# Reading minibinder variants against a Rieske protein

The target is a bacterial Rieske 2Fe-2S domain-containing protein.

Target sequence: MSTGVETIDVCAFDELGSGEARRVDVAGHRLAVVRVDDDVYVIGDRCTHAEASLAEGEVDTETLHIECWRHGSSFSLVTGEPDVPPATKATPVYDARVEEGRVVVAVSVAAEEAHRG

Starting binder: SRLERVIRRLKSLRTERENERLNEKFHYEIKGLIARERARIARLGGAAEARLRRKRSFADYIRAEDPALYARLVELRAIRKAIFRAARDRFAR

Predicted starting complex, target first:
């Protein structure tokens, strides 16, 4: 068994309201899972400036950004790029979709982590 | 207003740490208000939960059901945005 990309079920879509974000830790990835209307976005949860949880921040459903609660940089849910200092580095963006009422995300998985959890 | 008082206070802050402490105060105040309202809805149950379900979001529920709380939350968020702007203007690299 080798490292690769796995599609992992992270939560029920209906558990998220529009404009809500949730932190999900899965397969060694710390994720912010965000719903906007009928769409889902997944980015890295760690703010690249202050390491605060992005899932605790405010979601702007019109611009598709999430604001870091500690220093106010907003990150694009689409590209992961911060809009203003103090953050200057993008957070990772993950492929995510809704399948059969579940939010699923593609993440890289090491064989050892995949079997040990 | 409270926002006006905070804006005046921001002019006297001397360090990024003071700015961060003030911002954290308001962040946790918002979280506390939201947590209390969610707990209240849970205690009431039934009809209150049904009314929440008919709204597209918790914010829409609060706007409709408790305009005073909604206004408090709007003001607290405006305060935090003012704090962010002050920090960016004075302490950014």
């Amino acid at each position: 068994m080798s490292t690769g990309v796995e599609t992992i079920d992270v939560c029920a879509f209906d558990e998220l309201g529009s404009g809500e974000a949730r932190r999900v830790d899965v397969a060694g990835h710390r994720l912010a899972v965000v719903r906007v209307d009928d769409d889902v976005y997944v980015i890295g949860d760690r703010c690249t400036h202050a390491e605060a949880s992005l899932a605790e921040g405010e979601v702007d459903t019109e611009t598709l950004h999430i604001e870091c609660w500690r220093h106010g940089s907003s990150f694009s849910l689409v590209t992961g790029e911060p809009d203003v200092p103090p953050a200057t580095k993008a957070t990772p963006v993950y492929d995510a979709r809704v399948e059969e009422g579940r939010v699923v995300v593609a993440v890289s998985v090491a064989a050892e982590e995949a079997h040990r959890g | 207003s409270r926002l006006e008082r905070v804006i005046r206070r921001l002019k006297s802050l001397r360090t990024e740490r003071e700015n961060e402490r003030l911002n954290e105060k308001f962040h946790y105040e918002i979280k506390g208000l939201i947590a209390r309202e969610r707990a209240r809805i849970a205690r009431l149950g039934g009809a209150a939960e049904a009314r929440l379900r008919r709204k597209r979001s918790f914010a829409d529920y609060i706007r409709a059901e408790d305009p005073a709380l909604y206004a408090r939350l709007v003001e607290l968020r405006a305060i935090r945005k003012a704090i962010f702007r002050a920090a960016r203007d004075r302490f950014a690299r």

All structures and binding outcomes here are computational predictions, and none has been measured.

## Trial 1

Problem: Binder N23 hydrogen-bonds to the backbone of target W69 and R70, while binder F84 rests against target W69, H71 and G72. What follows from N to W at position 23 with F to N at position 84?

Solution: The predicted effect is strongly negative, and the starting binder remains the current lead. No reliable complex emerges. Lost hydrogen bonds or lost aromatic packing could be responsible.

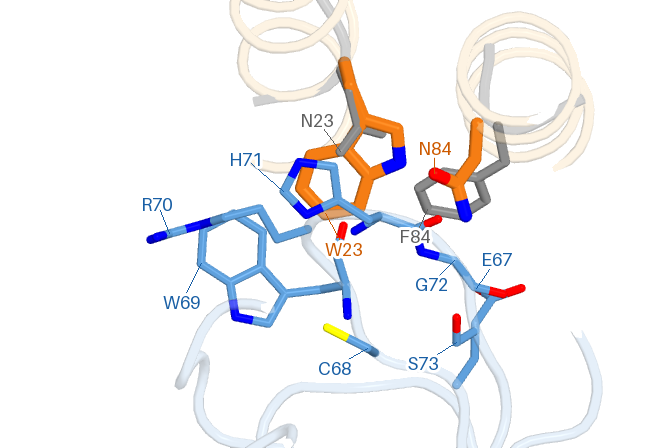
N to W at position 23 and F to N at position 84 near target E67 through S73, with old side chains gray, new ones orange and target residues blue. Each close-up shows one of several predicted models, with close polar atoms joined by dashes; the text counts only contacts that most of the models share.

## Trial 2

Problem: Binder E20 touches and hydrogen-bonds to target H71, while binder A92 has no lasting contact. How do E to Q at position 20 and A to F at position 92 fare?

Solution: The pair comes out ahead in the prediction and becomes the current lead. Binder Q20 lies against target R70 and hydrogen-bonds to its backbone. Binder F92 meets target H49, H71 and P86, plausibly covering rings that alanine cannot reach, though either mutation could contribute.

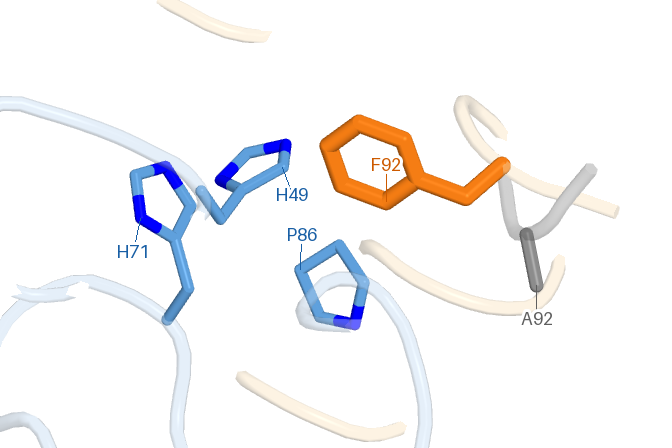
A to F at position 92, with target H49, H71 and P86.

## Trial 3

Problem: Binder N23 hydrogen-bonds to the target backbone at W69 and R70. What does N to D at position 23 do?

Solution: It is expected to hurt badly, and the binder's placement becomes uncertain. Aspartate has asparagine's shape but is charged and cannot donate hydrogen bonds, which probably suits backbone carbonyls poorly.

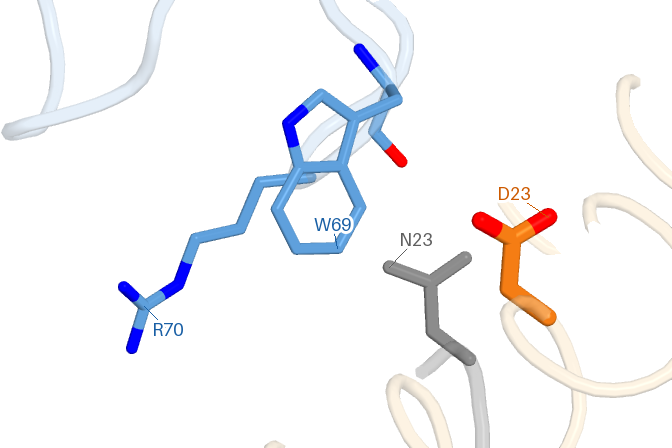
N to D at position 23, with target W69 and R70.

## Trial 4

Problem: Binder K11, in helix 1, has no stable target contact, and binder H27 leans on target W69. What comes of K to P at position 11 and H to Y at position 27?

Solution: The prediction is essentially unchanged, so neither is kept. Binder Y27 still meets target W69, suggesting that either ring serves. Elsewhere, binder E16 and Q20 gain hydrogen bonds to target H71, while binder N23 loses its bond to target W69.

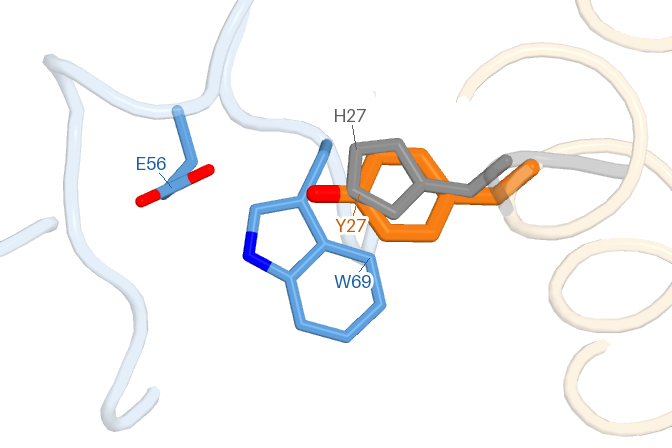
H to Y at position 27, with target E56 and W69.

## Trial 5

Problem: Binder I30 grazes target E58. Binder R56, in a loop, forms a salt bridge with target D37 and hydrogen bonds with target S18 and T61. What about I to V at position 30 and R to Y at position 56?

Solution: The predicted effect is neutral, and the current lead stays. Binder V30 has no lasting contact and Y56 only brushes target S18, while binder E16 gains a hydrogen bond to target H71. The loop's contacts appear dispensable, or their loss is offset.

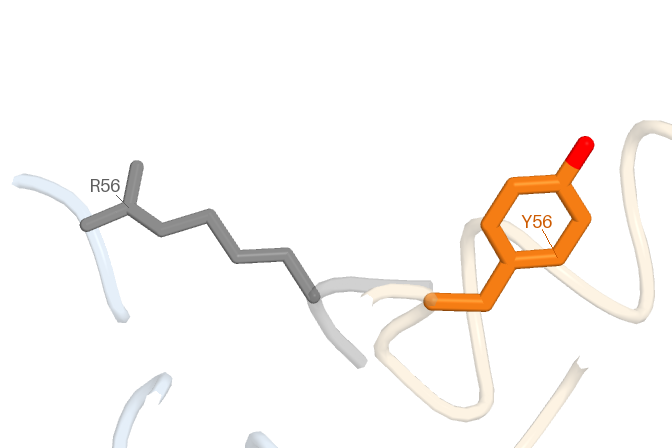
R to Y at position 56, with no target residue near enough to draw.

## Trial 6

Problem: Binder F84 contacts target W69, H71 and G72, and binder F92 contacts target H49, H71 and P86. How do F to Y at position 84 and F to L at position 92 compare?

Solution: They come out far behind in the prediction, without a dependable bound arrangement. The added hydroxyl may fit poorly, or leucine may be an inadequate substitute for a flat ring.

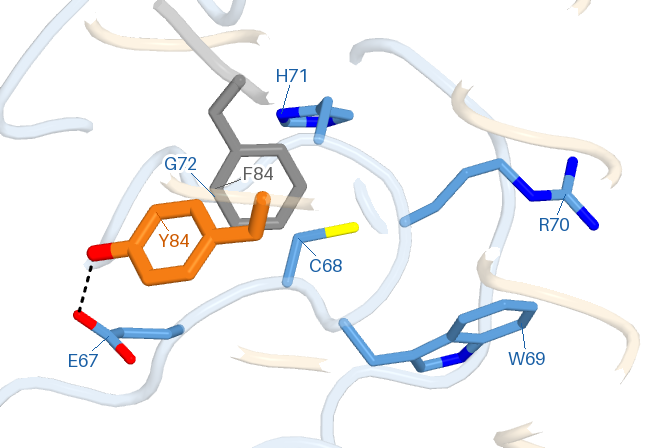
F to Y at position 84, with target E67 through G72.

## Trial 7

Problem: Binder E24 touches target W69 and forms a salt bridge with target R70, while binder R38 skims target E20. What happens with E to A at position 24 and R to Y at position 38?

Solution: Together they are expected to hurt greatly, and the binder cannot be placed reliably. Each removes a charge that complements the target, so either might explain the result.

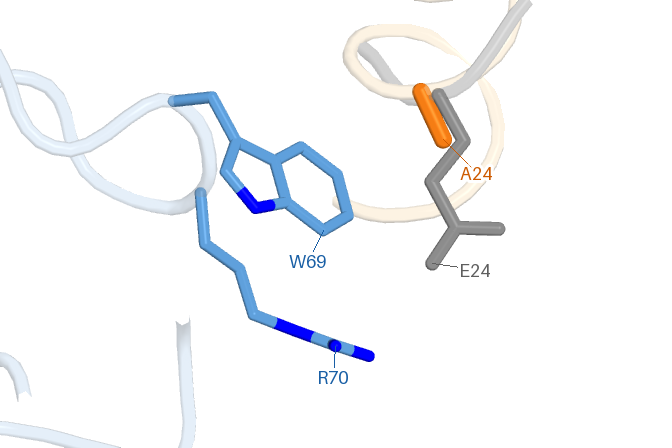
E to A at position 24, with target W69 and R70.

## Trial 8

Problem: Binder I34, in helix 2, makes no consistent target contact. What is the effect of I to Y at position 34?

Solution: The predicted effect is strongly positive, making this the current lead. Binder Y34 rests against target E58 and hydrogen-bonds to it, and binder E16 gains a hydrogen bond to target H71. Tyrosine probably supplies the reach and the donor that isoleucine lacks.

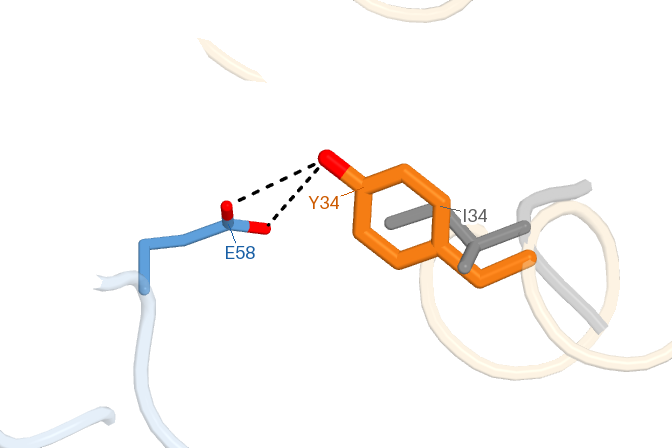
I to Y at position 34, with target E58.

## Trial 9

Problem: Binder F92, in helix 5, sits against target H49, H71 and P86. Where does F to V at position 92 leave the design?

Solution: It comes out far behind in the prediction. Valine only brushes target P86. This lone mutation suggests that hydrophobicity is insufficient here without the ring's reach.

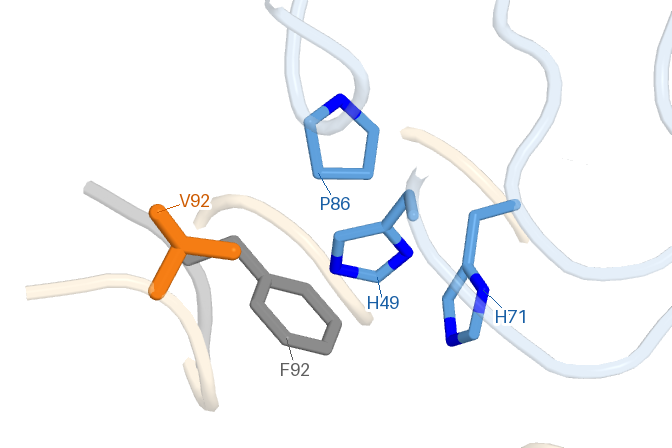
F to V at position 92, with target H49, H71 and P86.

## Trial 10

Problem: Binder R77 forms a salt bridge with target E58, and binder R88 lightly contacts target H71, V84 and P85. What do R to H at position 77 and R to N at position 88 bring?

Solution: A large negative effect is predicted. Binder H77 touches target E58 without the salt bridge, and binder N88 grazes target H71 and P86. The lost charge pairing may matter, but neither mutation is tested alone.

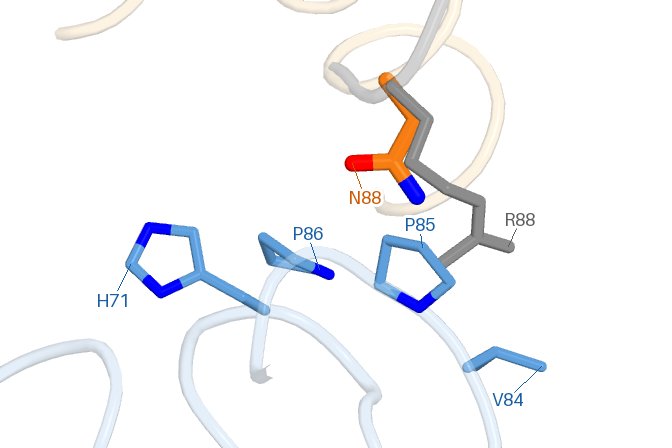
R to N at position 88, with target H71, V84, P85 and P86.

## Trial 11

Problem: Binder Q20 hydrogen-bonds to target H71 and the R70 backbone. In the current lead, binder R38 forms a salt bridge with target E20. How do Q to L at position 20 and R to A at position 38 perform?

Solution: The pair is expected to hurt substantially. Binder L20 touches target H71 without hydrogen bonding, binder A38 loses contact, and binder E24 loses its salt bridge to target R70. These polar losses are a likely cause.

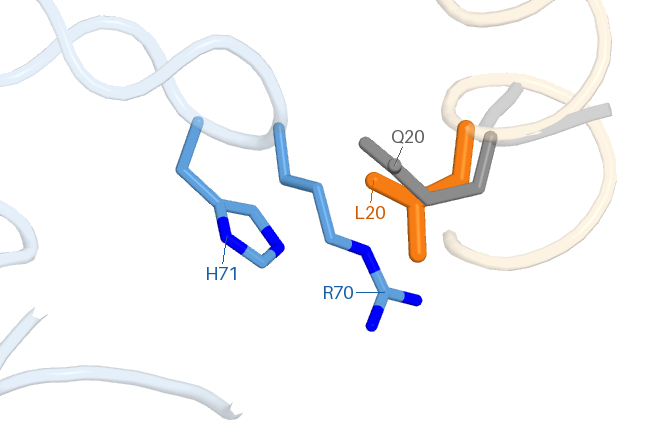
Q to L at position 20, with target R70 and H71.

## Trial 12

Problem: Binder K31 just reaches target E56, while binder R80 lies along target W69 and hydrogen-bonds to its backbone. What results from K to R at position 31 and R to L at position 80?

Solution: The variant comes out far behind in the prediction, with no trustworthy complex. Leucine cannot replace arginine's hydrogen bond, a plausible cause, although position 31 may contribute.

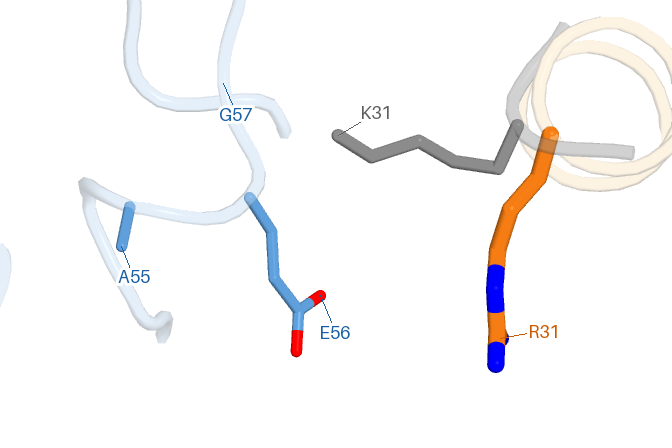
K to R at position 31, with target A55, E56 and G57.

## Trial 13

Problem: Binder R88 makes glancing contact with target H71, V84 and P85. What does reversing its charge, R to E at position 88, do?

Solution: The predicted effect is sharply negative. Binder E88 grazes target P85, while hydrogen bonds vanish from binder E16 to target H71 and from binder Q20 to target R70. A carboxylate may suit this nonpolar patch poorly and unsettle nearby contacts.

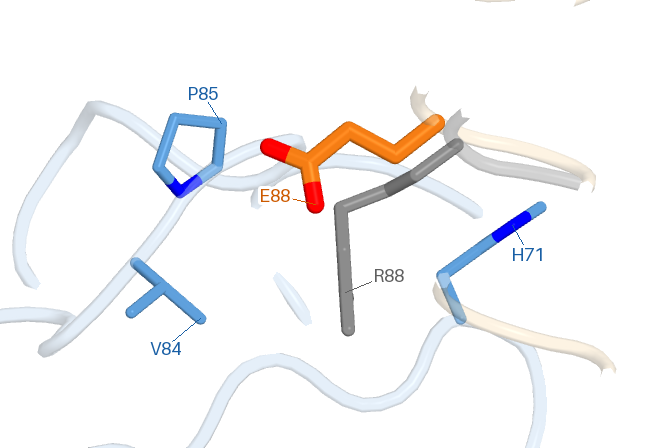
R to E at position 88, with target H71, V84 and P85.

## Trial 14

Problem: Binder R38, in helix 2, pairs its charge with target E20. How does R to H at position 38 turn out?

Solution: It is expected to hurt severely, leaving no convincing bound structure. Histidine is shorter and mostly neutral, so it probably cannot maintain the salt bridge. That fits the earlier variants carrying tyrosine or alanine here.

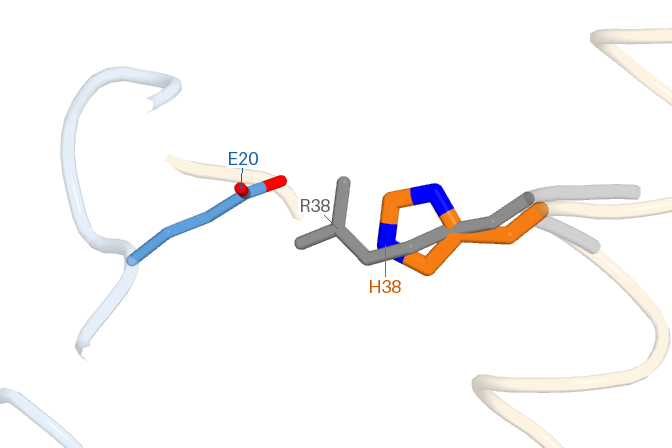
R to H at position 38, with target E20.

## Trial 15

Problem: Binder Q20 hydrogen-bonds to target R70 and H71, and binder R88 skims target H71, V84 and P85. What follows from Q to D at position 20 with R to Y at position 88?

Solution: This pair comes out far ahead in the prediction and becomes the current lead. Binder D20 keeps a hydrogen bond to target H71, and binder Y88 settles against target P85 and P86. Aromatic rings pack well on proline, which may explain the gain, but the mutations' contributions cannot be separated.

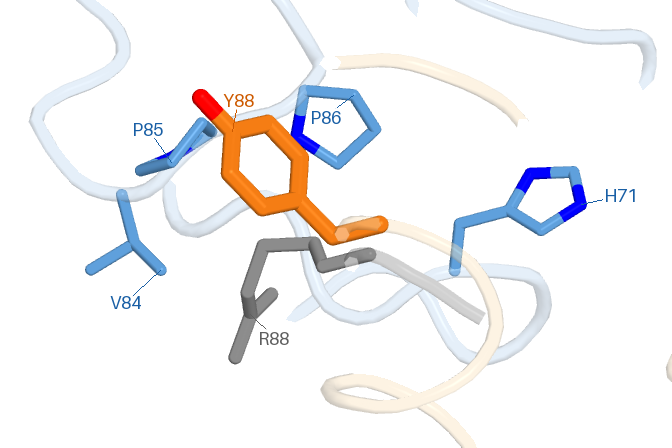
R to Y at position 88, with target H71, V84, P85 and P86.

## Trial 16

Problem: Binder E24 touches target W69 and pairs with target R70, while binder F84 nestles against target E67 and W69 through G72. What about E to W at position 24 and F to Y at position 84?

Solution: The predicted effect is strongly negative. Binder W24 contacts target W69, and binder Y84 adds hydrogen bonds to target E67 and the W69 backbone. Those gains may not repay losing position 24's salt bridge and binder Y88's contact with target P86.

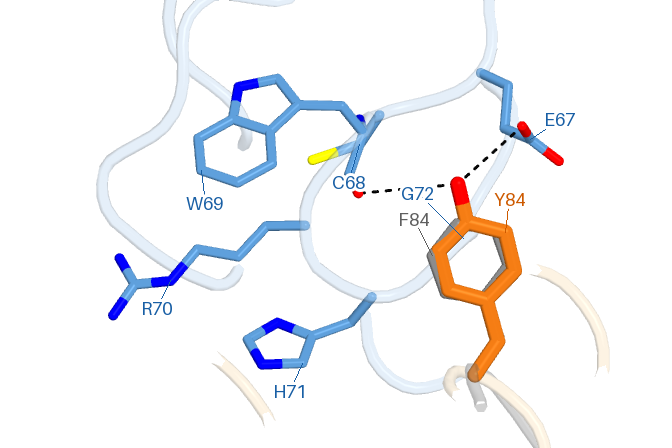
F to Y at position 84, with target E67 through G72.

## Trial 17

Problem: Binder Y34 hydrogen-bonds to target E58, and binder F92 covers target H49, H71 and P86. How do Y to R at position 34 and F to L at position 92 fare?

Solution: They are expected to hurt greatly. Neither new residue holds a target contact, even though arginine could in principle pair with glutamate. Losing either aromatic side chain could account for the drop.

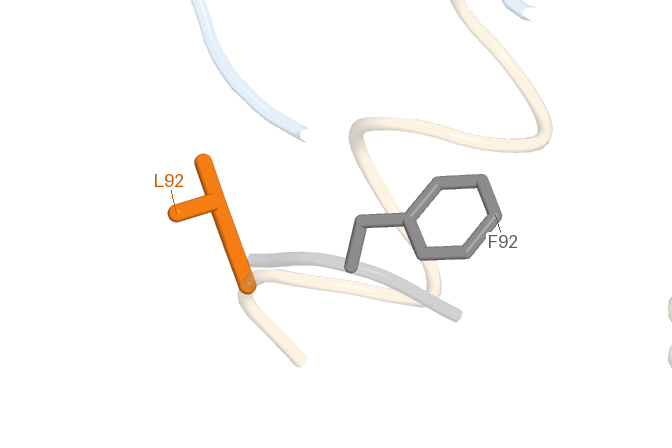
F to L at position 92, with no target residue near enough to draw.

## Trial 18

Problem: Binder N23 still hydrogen-bonds to the backbone of target W69 and R70. What does N to R at position 23 change?

Solution: The variant comes out far behind in the prediction. Binder R23 bonds only to target R70. New salt bridges form elsewhere, but binder D20, E24 and R80 lose their polar links to target H71, R70 and W69, respectively. The longer side chain probably disrupts a closely fitted network.

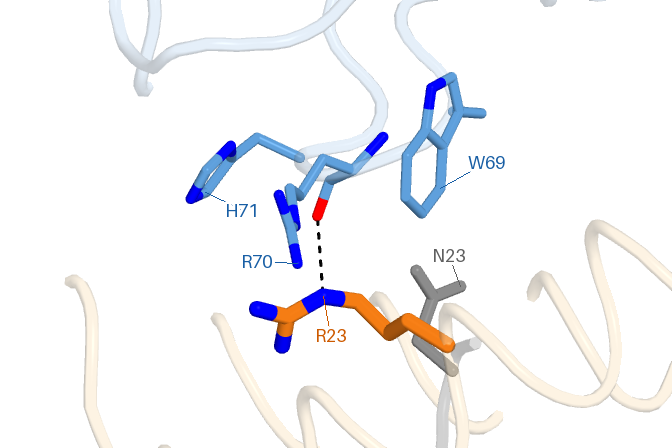
N to R at position 23, with target W69, R70 and H71.

## What the predictions favor

The best design overall is that of trial 15, which comes out far ahead of the start in the prediction. It carries E to D at position 20, I to Y at position 34, R to Y at position 88 and A to F at position 92.

Final binder: SRLERVIRRLKSLRTERENDRLNEKFHYEIKGLYARERARIARLGGAAEARLRRKRSFADYIRAEDPALYARLVELRAIRKAIFRAAYDRFFR

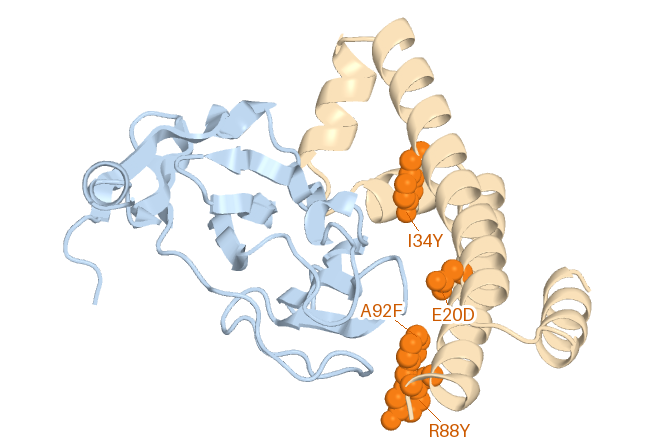
The final complex, with the target pale blue, the binder pale orange and side chains that differ from the start as orange spheres.

The predictions favor a binder whose helices 2 and 5 engage the target loop from W69 to H71. Helix 2 supplies mostly polar contacts: a compact amide at 23 for the target backbone, a hydrogen-bond partner at 20 for target H71, glutamate at 24 for target R70 and tyrosine at 34 for target E58. Arginine is favored at 38, although it is not among the final model's main contacts.

On helix 5, the predictions favor aromatic F84, Y88 and F92 against the target's tryptophan, histidines and prolines, with basic R77, R80 and K81 meeting target E58, W69 and E67, respectively. Support for binder positions 20, 24, 77, 80 and 84 comes from paired mutations, and position 81 is untested.

Binder positions 27 and 56 appear more tolerant. The clearest changes to avoid, according to the predictions, are a charged residue at 23, histidine at 38, an acid at 88 and a small aliphatic side chain at 92.